A minibinder against a chromate resistance protein

The starting design is an 84-residue minibinder that rests three helices against a chromate resistance protein from Pseudomonadota. The structures and outcomes below are computed, so they are plausible predictions that no measurement has verified.

Target sequence: MFNRSGDYIILLADITKAREYLLSDKQIDILKQTRKLRKQFTAIADIDFFAGEAQRQAEASLRELEVLASRALSPDEPYSVDGLITPLSISQYNGRIWATRRRPWVDRLASAWLIRRFIDKDAELLWLESANDCPSDAIGFDFDGAIFSHINGLVTFEVLLASFGLETLALNRIGVLVHYLDVGGIQPTEASGIESVLAGLREAITDDDQLLATASSVFDGLLANFQKEDMGK

Starting binder sequence: SEEDRQRREYYANRAFKVAERLFPQIHEFHEDDDDFDGGEITDDRLDDFAETIYRIFVPPSDFVQADLEAFKEKFRRWARRQQQ

Here is the predicted structure of the unmutated complex.
Amino acid sequence: MFNRSGDYIILLADITKAREYLLSDKQIDILKQTRKLRKQFTAIADIDFFAGEAQRQAEASLRELEVLASRALSPDEPYSVDGLITPLSISQYNGRIWATRRRPWVDRLASAWLIRRFIDKDAELLWLESANDCPSDAIGFDFDGAIFSHINGLVTFEVLLASFGLETLALNRIGVLVHYLDVGGIQPTEASGIESVLAGLREAITDDDQLLATASSVFDGLLANFQKEDMGK
Amino acid sequence: SEEDRQRREYYANRAFKVAERLFPQIHEFHEDDDDFDGGEITDDRLDDFAETIYRIFVPPSDFVQADLEAFKEKFRRWARRQQQ
Repeated sequence: MFNRSGDYIILLADITKAREYLLSDKQIDILKQTRKLRKQFTAIADIDFFAGEAQRQAEASLRELEVLASRALSPDEPYSVDGLITPLSISQYNGRIWATRRRPWVDRLASAWLIRRFIDKDAELLWLESANDCPSDAIGFDFDGAIFSHINGLVTFEVLLASFGLETLALNRIGVLVHYLDVGGIQPTEASGIESVLAGLREAITDDDQLLATASSVFDGLLANFQKEDMGK
Repeated sequence: SEEDRQRREYYANRAFKVAERLFPQIHEFHEDDDDFDGGEITDDRLDDFAETIYRIFVPPSDFVQADLEAFKEKFRRWARRQQQ
């Protein structure tokens, strides 16, 4: 009978490295790594007649990875509350294709602004005729089945703030505006003015890249004003 | 309990939505297997794909083997319809 603690220590190190795949632009890599690690754990556990702390730690670590994987694979599912989840790393999002339905309204406009300003400065925006047209290598947002969409009463903009650790006071105030304009609720002071401006821009500008560029100046102005107010308070 | 069964159905439905979305990449999922030649996806390979996703979404405390087998059968039927 052999002690299998060394096998579990190696597996624990591999599980730790695999957390990097949680930020992959290929969700299929998450599946491939999780499959490999679960099979490795099972193979060790099947021959381990001295099951102890090393096996328990390896299984707990693998379960933690699987919870993180479920969030990365289905952003519209409620987050785990076990306290082990960290925000996604912005450093993994350079020059990616981000896709949503064409003719964006407030949530998609604000989300695209947030993505390009704070998450992926070289983001390429793809405006879809239909959600079914989303390329497999694109990061979808704000449609059914997208990686980033409405969850637990949050609109897509709010999900992105939470997912990327961007919940500053000023950005959260923009989130309240976006939330109200998208799904209703308590009306913020700025809401009717901002709605009128964005509605006019959307009617006047038929090219969605140009619409985003112009709407982004509106969101930049809101951000600057809210940051100034927060510093003066 | 009925609450437990409804919770298991909720997790399985979320897993199935992901399996549908990622199915176009199933050849890539298997590309590193020694015996995979890039050809047709067998039922065993469909099951492996489905089970991997199911185990990610369904917590061990809610795991029921019969539900996994039903999930695999449902996915096989769905996947074969996509190939028509």

The binder's Leu22, Phe29, Phe49, Ile53, Ile56 and Phe57 cover a helical surface around target Ile28, Leu31 and Leu73. Beside them, binder Glu31, Asp32, Asp33 and Asp48 form salt bridges with a basic strip made of target Lys32, Arg35 and Lys39. Each round makes substitutions in the template, the best design so far, and is compared with it.

Round 1 is Lys17Ser + Leu22Pro, both in the binder's first helix, where Lys17 grazes target Gly145 and Leu22 lies against target Gln27 and Leu31. The pair is predicted to be neutral and is not kept. Ser17 finds no steady partner and Pro22 retains only target Leu31. Binder Arg21 loses its hydrogen bond to target Gln27, while binder Tyr10 gains target Ser80 and His150, so losses and gains may cancel.

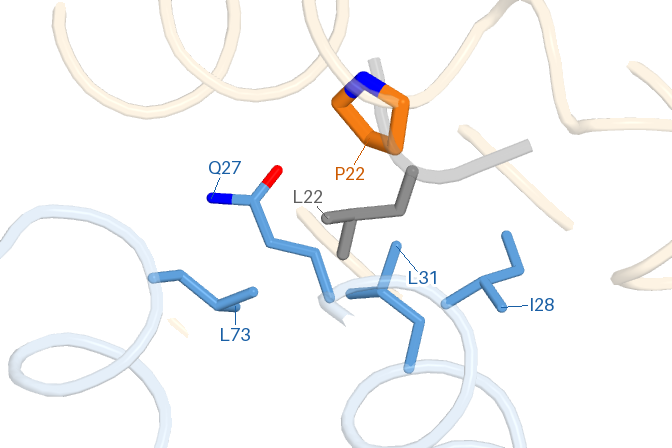
Leu22Pro beside target Gln27, Ile28, Leu31 and Leu73, with the old side chain gray, the new one orange and target residues blue. In every panel, a dashed line is a polar contact in that particular model; the text follows the consensus of the predictions, so the two can differ.

Round 2, Glu31Gln, removes a second-helix charge that pairs with target Lys32. The design ranks about the same, and the template stands. The pose shifts and Gln31 only brushes the lysine. The salt bridge seems dispensable, perhaps because binder Asp32 offers another.

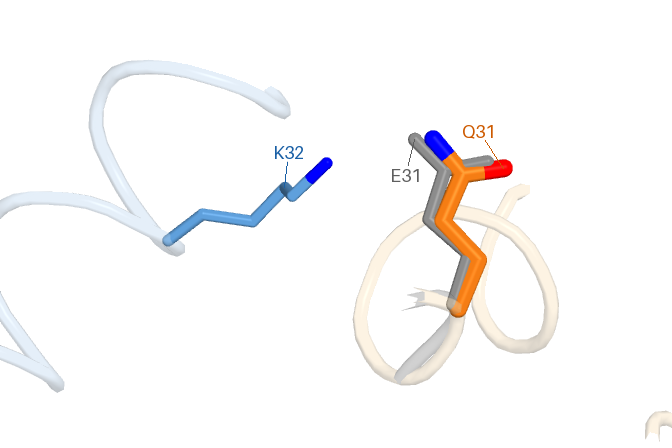
Glu31Gln near target Lys32, with the old binder laid onto the new pose.

Round 3 tries Glu28Arg + Ile56Tyr. In the second helix, Glu28 forms a salt bridge with target Lys26 and touches Ile28 and Lys32, but sits near the like-charged target Asp29. In the third, Ile56 nestles among target Thr34, Ala69, Ser70 and Leu73. The pair is predicted to weaken binding greatly and is dropped. Arg28 now pairs with target Asp29, and Tyr56 hydrogen-bonds to target Thr34, but the pose moves. Binder Leu22 leaves target Gln27 and Leu31, and binder Asp48 loses target Lys39. Tyrosine's bulk may displace the binder, though this round cannot separate the two substitutions.

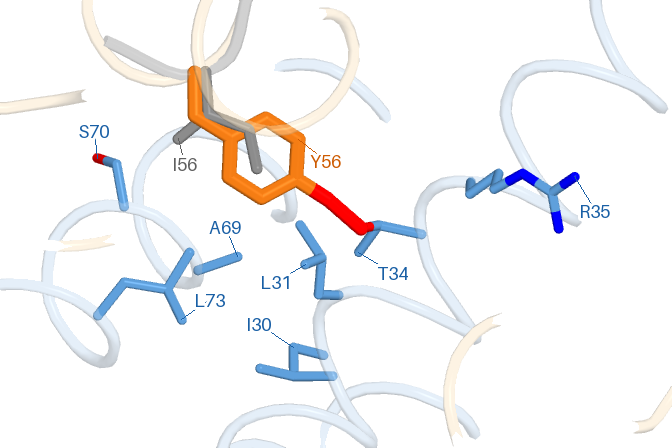
Ile56Tyr among target Leu31, Thr34, Ala69, Ser70 and Leu73, with the old binder laid onto the new pose.

Round 4, Arg14His, shortens a first-helix side chain that leans on target Glu77. No real change in binding is predicted, so Arg14 stays. In a shifted pose, His14 hydrogen-bonds to target Ser74, and binder Leu22 loses target Gln27. One polar contact apparently serves as well as another here.

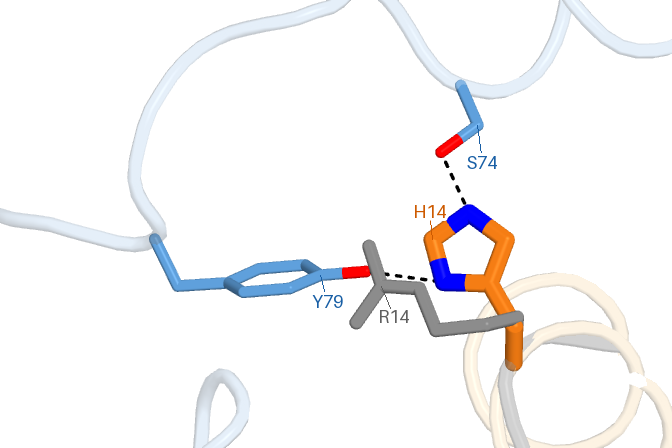
Arg14His near target Ser74 and Tyr79, with the old binder laid onto the new pose.

Round 5 combines His30Phe + Glu51Asp. His30, in the second helix, just reaches target Arg35, while Glu51, in the third, has no lasting target contact. This design outperforms the template in silico and replaces it. Phe30 packs against target Arg35, Asp51 remains out of contact, and binder Asn13 picks up target Gly145. An aromatic ring suits arginine's flat guanidinium group and aliphatic stem, which could explain the gain, but neither substitution is tested alone.

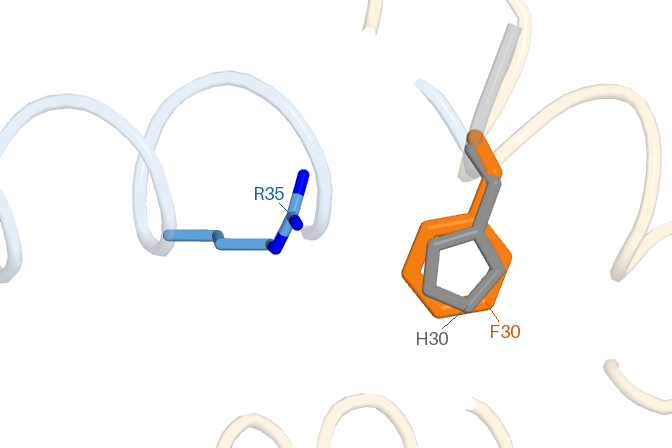
His30Phe beside target Arg35, with the old binder laid onto the new pose.

Round 6 makes Ile56Tyr by itself. Ile56 still occupies the site lined by target Thr34, Ala69, Ser70 and Leu73, with a backbone hydrogen bond to target Arg63. The variant ranks far worse and is set aside. Tyr56 again hydrogen-bonds to target Thr34 and reaches Leu31 and Glu66, but gives up Ser70 and Arg63. Farther off, binder Tyr10 loses target Pro78 and Ile151, and binder Leu22 loses target Gln27. The site probably fits a compact branched side chain better than a long ring, and tyrosine alone could account for round 3.

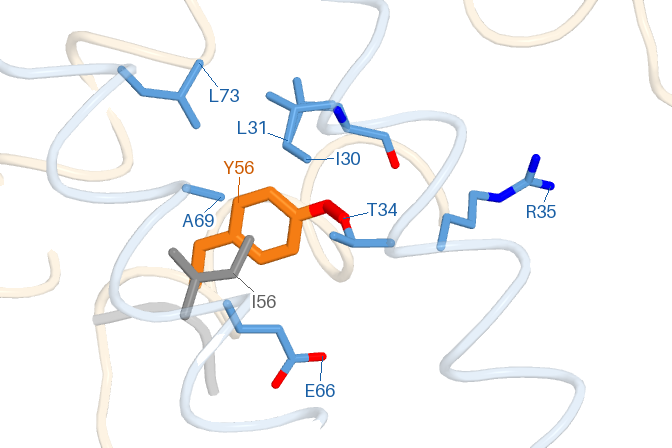
Ile56Tyr among target Leu31, Thr34, Glu66, Ala69 and Leu73.

Round 7 is Arg14Trp + Phe57Asp. In this template Arg14 forms a salt bridge with target Glu77, hydrogen-bonds to the Pro78 backbone and touches Tyr79. Phe57, in the third helix, covers target Ser70, Leu73 and Ser74. Predicted to be deleterious, the pair is not adopted. The pose shifts, with Trp14 against target Asp76, Glu77 and Ile147. Asp57 hydrogen-bonds to target Ser70 but lies close to the negative Glu77, and both it and binder Val18 are now off target Leu73. Trading hydrophobic cover for charge repulsion is a likely cost, though the tryptophan may contribute.

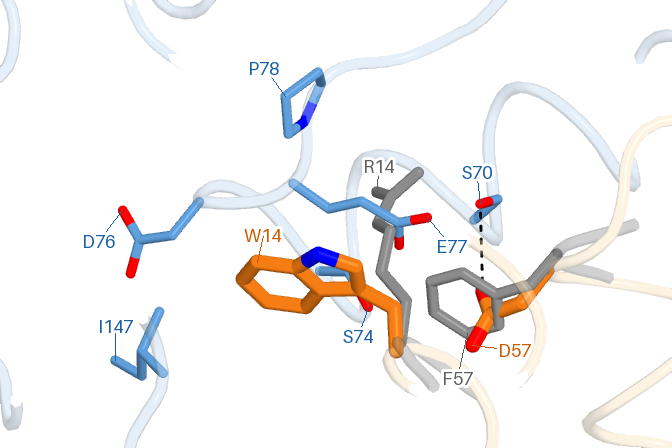
Arg14Trp + Phe57Asp near target Ser70, Asp76, Glu77 and Ile147, with the old binder laid onto the new pose.

Round 8, Arg14Lys, keeps the positive charge facing target Glu77, Pro78 and Tyr79. It performs on a par with the template in silico and is not retained. Lys14 merely rests on target Glu77, without the salt bridge or backbone hydrogen bond, while binder Tyr10 and Asn13 lose target Pro78 and Gly145, respectively. As with histidine, the result suggests that arginine's particular contacts add little.

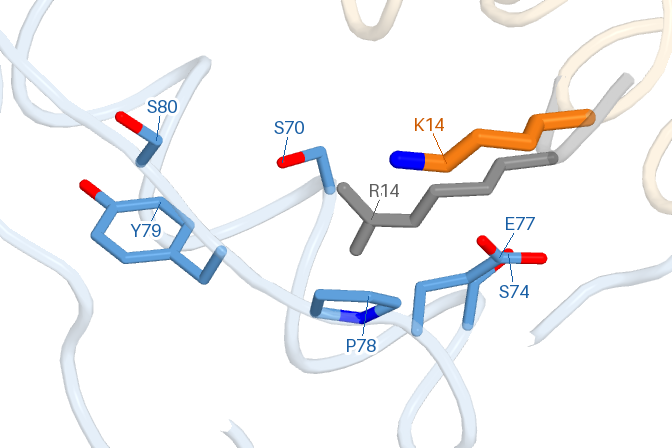
Arg14Lys near target Glu77, Pro78 and Tyr79.

Round 9, Gln6Arg, changes a residue early in the first helix that only skims target His150. The substitution is predicted to boost binding and joins the template. Arg6 hydrogen-bonds to the backbone of target Asn152 and lies along Leu154. Binder Arg7 gains a salt bridge with target Asp82 and contact with Asn152. Binder Tyr10 trades target Pro78 and Ile151 for Ser80, and binder Asn13 leaves target Gly145. The longer side chain appears to anchor this end of the helix on the target's loops, helping its neighbor engage too.

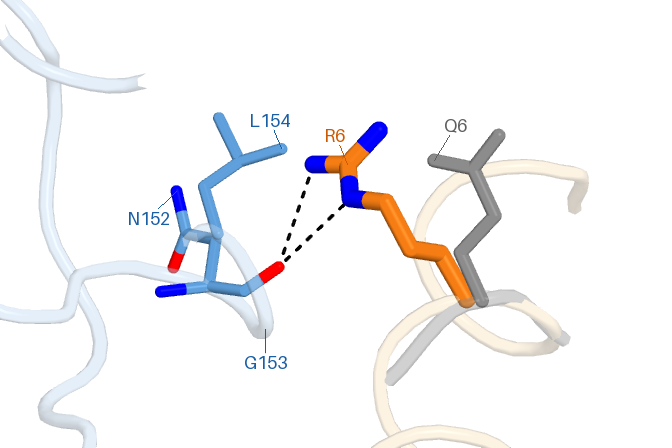
Gln6Arg beside target Asn152, Gly153 and Leu154, with the old binder laid onto the new pose.

Round 10 enlarges two side chains with Phe29Trp + Asp32Glu. Phe29, in the second helix, sits among target Ile28, Leu31, Lys32 and Arg35, and Asp32, in the following loop, pairs with target Lys32. The design underperforms by a wide margin in silico and is discarded. Trp29 has the same neighbors as before, while Glu32 is left with only a glancing contact to the lysine. Crowding by the indole, the lost salt bridge, or both could be responsible.

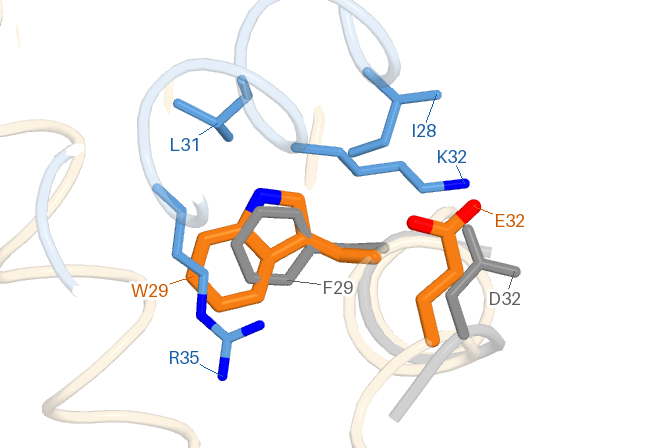
Phe29Trp + Asp32Glu beside target Ile28, Leu31, Lys32 and Arg35.

Round 11, Ile53Met, alters a third-helix residue resting on target Leu31. Predicted binding is essentially unchanged, and Ile53 remains. Met53 keeps that contact, and binder Arg14 adds a hydrogen bond to target Ser74. A flexible hydrophobic side chain of similar size seems to do the same job.

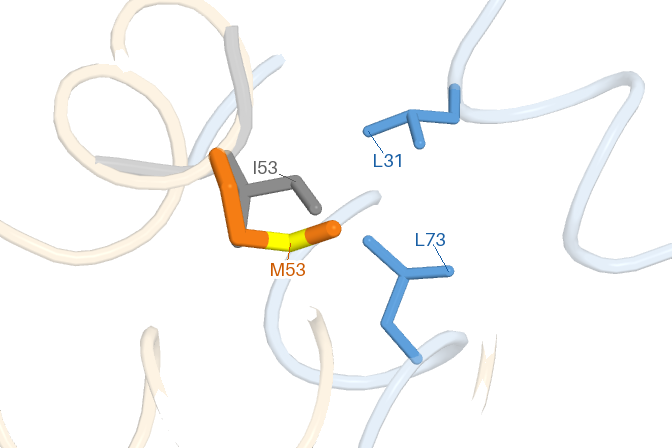
Ile53Met near target Leu31 and Leu73.

Round 12 is Lys17Met + Arg21Ile, in the first helix. Lys17 now hydrogen-bonds to the backbone of target Leu181 and Asp182 and lies against Val183 and Gly184. Arg21 hydrogen-bonds to target Gln27 and the Leu73 backbone. A large loss of binding is predicted, so the template holds. Met17 ends up on target Pro75, Ile21 has no stable partner, and in the shifted pose binder Arg6 loses its contacts and binder Arg7 its salt bridge. Neither new side chain can donate a hydrogen bond, which may unseat the helix. Their shares are unknown, and the serine tolerated in round 1 replaced a Lys17 that had none of these bonds.

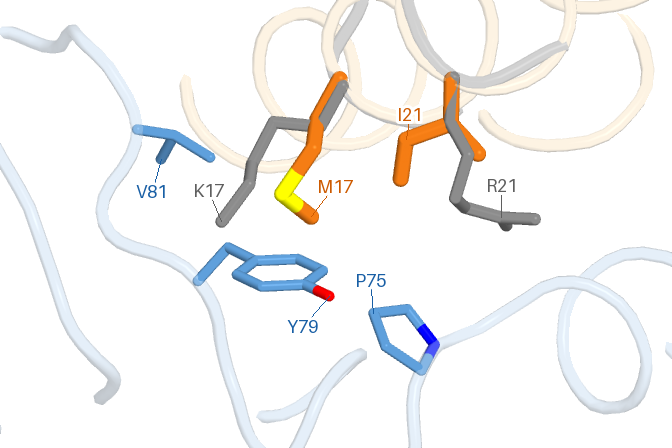
Lys17Met + Arg21Ile near target Pro75, Tyr79 and Val81, with the old binder laid onto the new pose.

Round 13 brings Val18Ile + Phe29Leu. Val18, in the first helix, is in light contact with target Leu73 and Ser74, and Phe29 sits among target Ile28, Leu31, Lys32 and Arg35. The pair ranks worse and is not carried forward. Ile18 presses on target Leu73, Leu29 keeps the ring's neighbors, and binder Arg14 hydrogen-bonds to target Ser74, so the contacts do not explain the decline. Leucine may fill its site less well, or isoleucine may crowd its own.

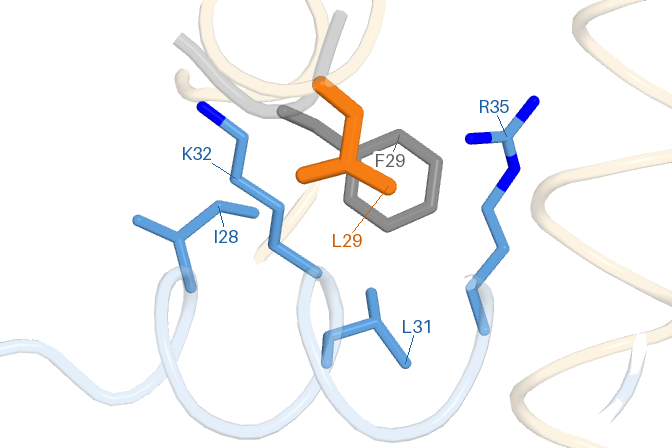
Phe29Leu among target Ile28, Leu31, Lys32 and Arg35.

Round 14, Phe29Tyr, adds a hydroxyl to that same ring between target Ile28, Leu31, Lys32 and Arg35. The predicted effect is neutral, leaving Phe29 in place. Tyr29 touches the same residues. This fits a preference for a six-membered aromatic ring, although tryptophan and leucine were tried only alongside other substitutions.

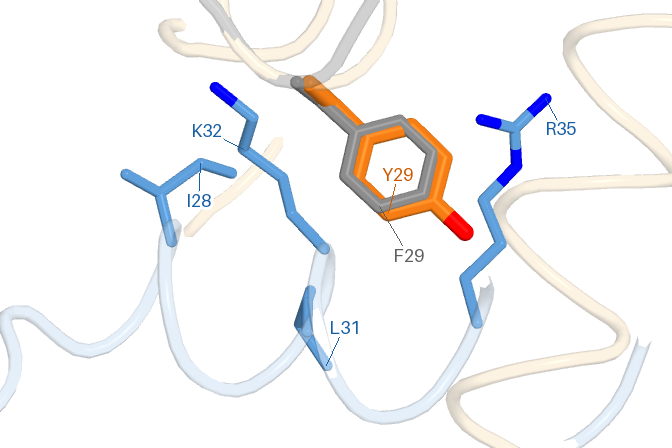
Phe29Tyr among target Ile28, Leu31, Lys32 and Arg35.

Round 15, Tyr11Phe, takes the hydroxyl off a first-helix ring that contacts target Tyr79 and Ser80 and hydrogen-bonds to the latter's backbone. The variant ranks level with the template, which is kept. Phe11 retains only its packing on target Ser80, suggesting that the hydrogen bond is worth little.

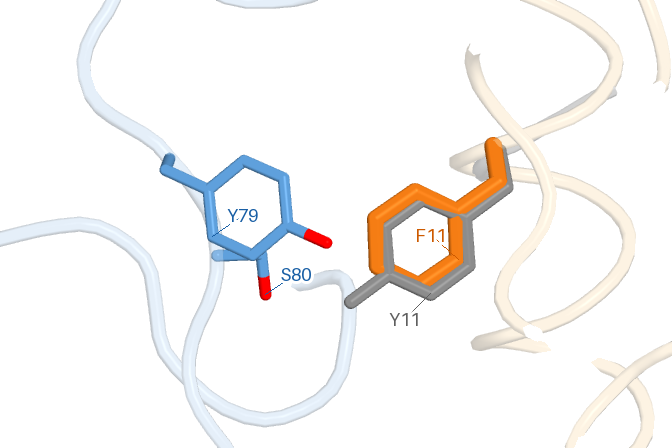
Tyr11Phe beside target Tyr79 and Ser80.

Round 16, Asn13His, changes a first-helix residue lying against target Gly184 and Gly185. It is predicted to diminish binding and is not kept. His13 moves to target Asp182 and Val183, hydrogen-bonding to the Asp182 backbone, and binder Tyr10 gains target Tyr79. However, binder Arg6 loses its hydrogen bond to target Asn152, and binder Arg7 loses both Asp82 and Asn152. The larger ring may nudge the helix away from those anchors.

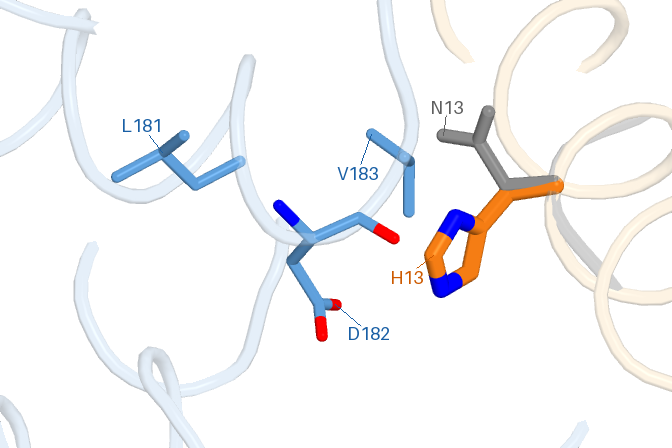
Asn13His near target Leu181, Asp182 and Val183, with the old binder laid onto the new pose.

Round 17, Glu31Leu, puts a hydrophobic side chain in place of the acid paired with target Lys32. The ranking hardly moves, and the template is unchanged. Leu31 of the binder makes no sustained target contact. Together with the glutamine variant, this implies that the position contributes little.

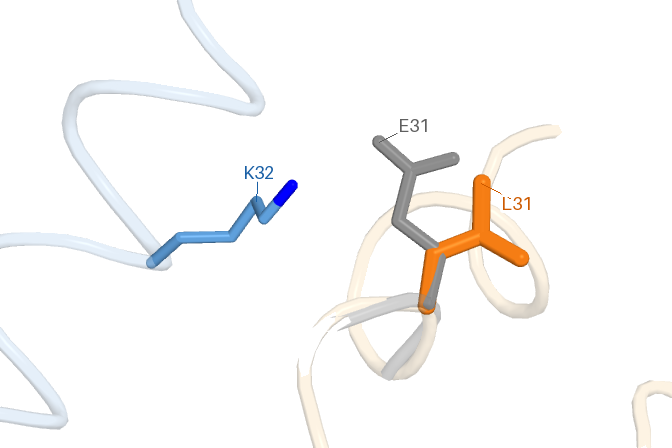
Glu31Leu near target Lys32.

Round 18 is Tyr11Trp + Phe49Tyr. Tyr11 lies on target Tyr79 and Ser80, and Phe49, in the third helix, on target Leu31. The pair is predicted to be neutral and is not taken up. Trp11 keeps both neighbors without the backbone hydrogen bond, while Tyr49 makes only faint contact with target Leu31. Both positions seem to tolerate another aromatic ring, unless opposing effects cancel.

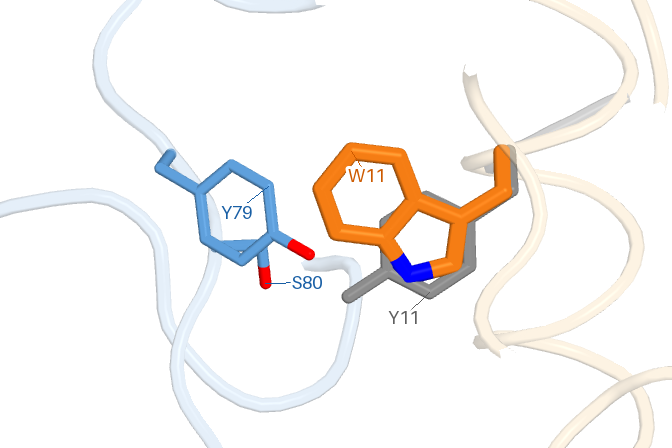
Tyr11Trp beside target Tyr79 and Ser80.

The best design overall is the template from round 9, carrying Gln6Arg + His30Phe + Glu51Asp. It ranks far better than the start, and its interface is predicted with confidence.

Final binder sequence: SEEDRRRREYYANRAFKVAERLFPQIHEFFEDDDDFDGGEITDDRLDDFADTIYRIFVPPSDFVQADLEAFKEKFRRWARRQQQ

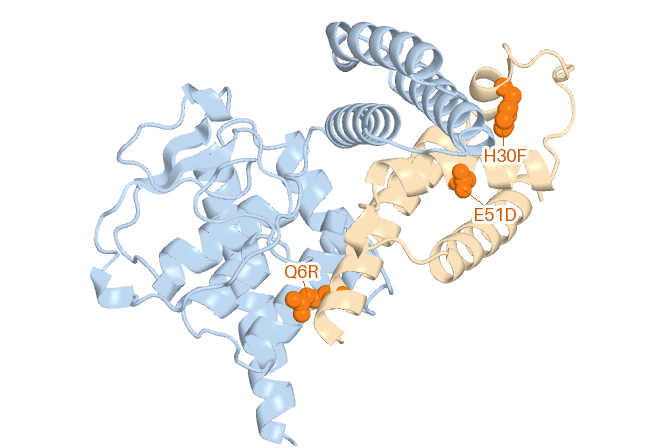
The final complex, with the target pale blue, the binder pale orange and the side chains that differ from the start as orange spheres.

On the target's helical surface, the predictions favor close-fitting hydrophobic cover over Ile28, Leu31 and Leu73. That means a compact isoleucine at binder position 56, phenylalanine or tyrosine at 29, and probably a hydrophobic ring at 57. Along the basic strip they favor keeping the binder's acids at 32, 33 and 48, though none is tested alone, with Phe30 against target Arg35 as a likely asset.

On the target's loops, they favor arginine at binder position 6 reaching Asn152, Arg7 paired with target Asp82, and a small asparagine at 13 beside target Gly184 and Gly185. Long hydrogen-bond donors at 17 and 21 are worth preserving. There is more freedom at binder positions 11 (aromatic), 14 (polar or basic), 53 (isoleucine or methionine) and 31. The predictions argue against tyrosine at 56 and histidine at 13 and, from paired substitutions only, against an acid at 57, hydrophobic residues at both 17 and 21, and the combinations Phe29Trp + Asp32Glu and Val18Ile + Phe29Leu. They favor a new contact only when it leaves the rest of the binder well seated.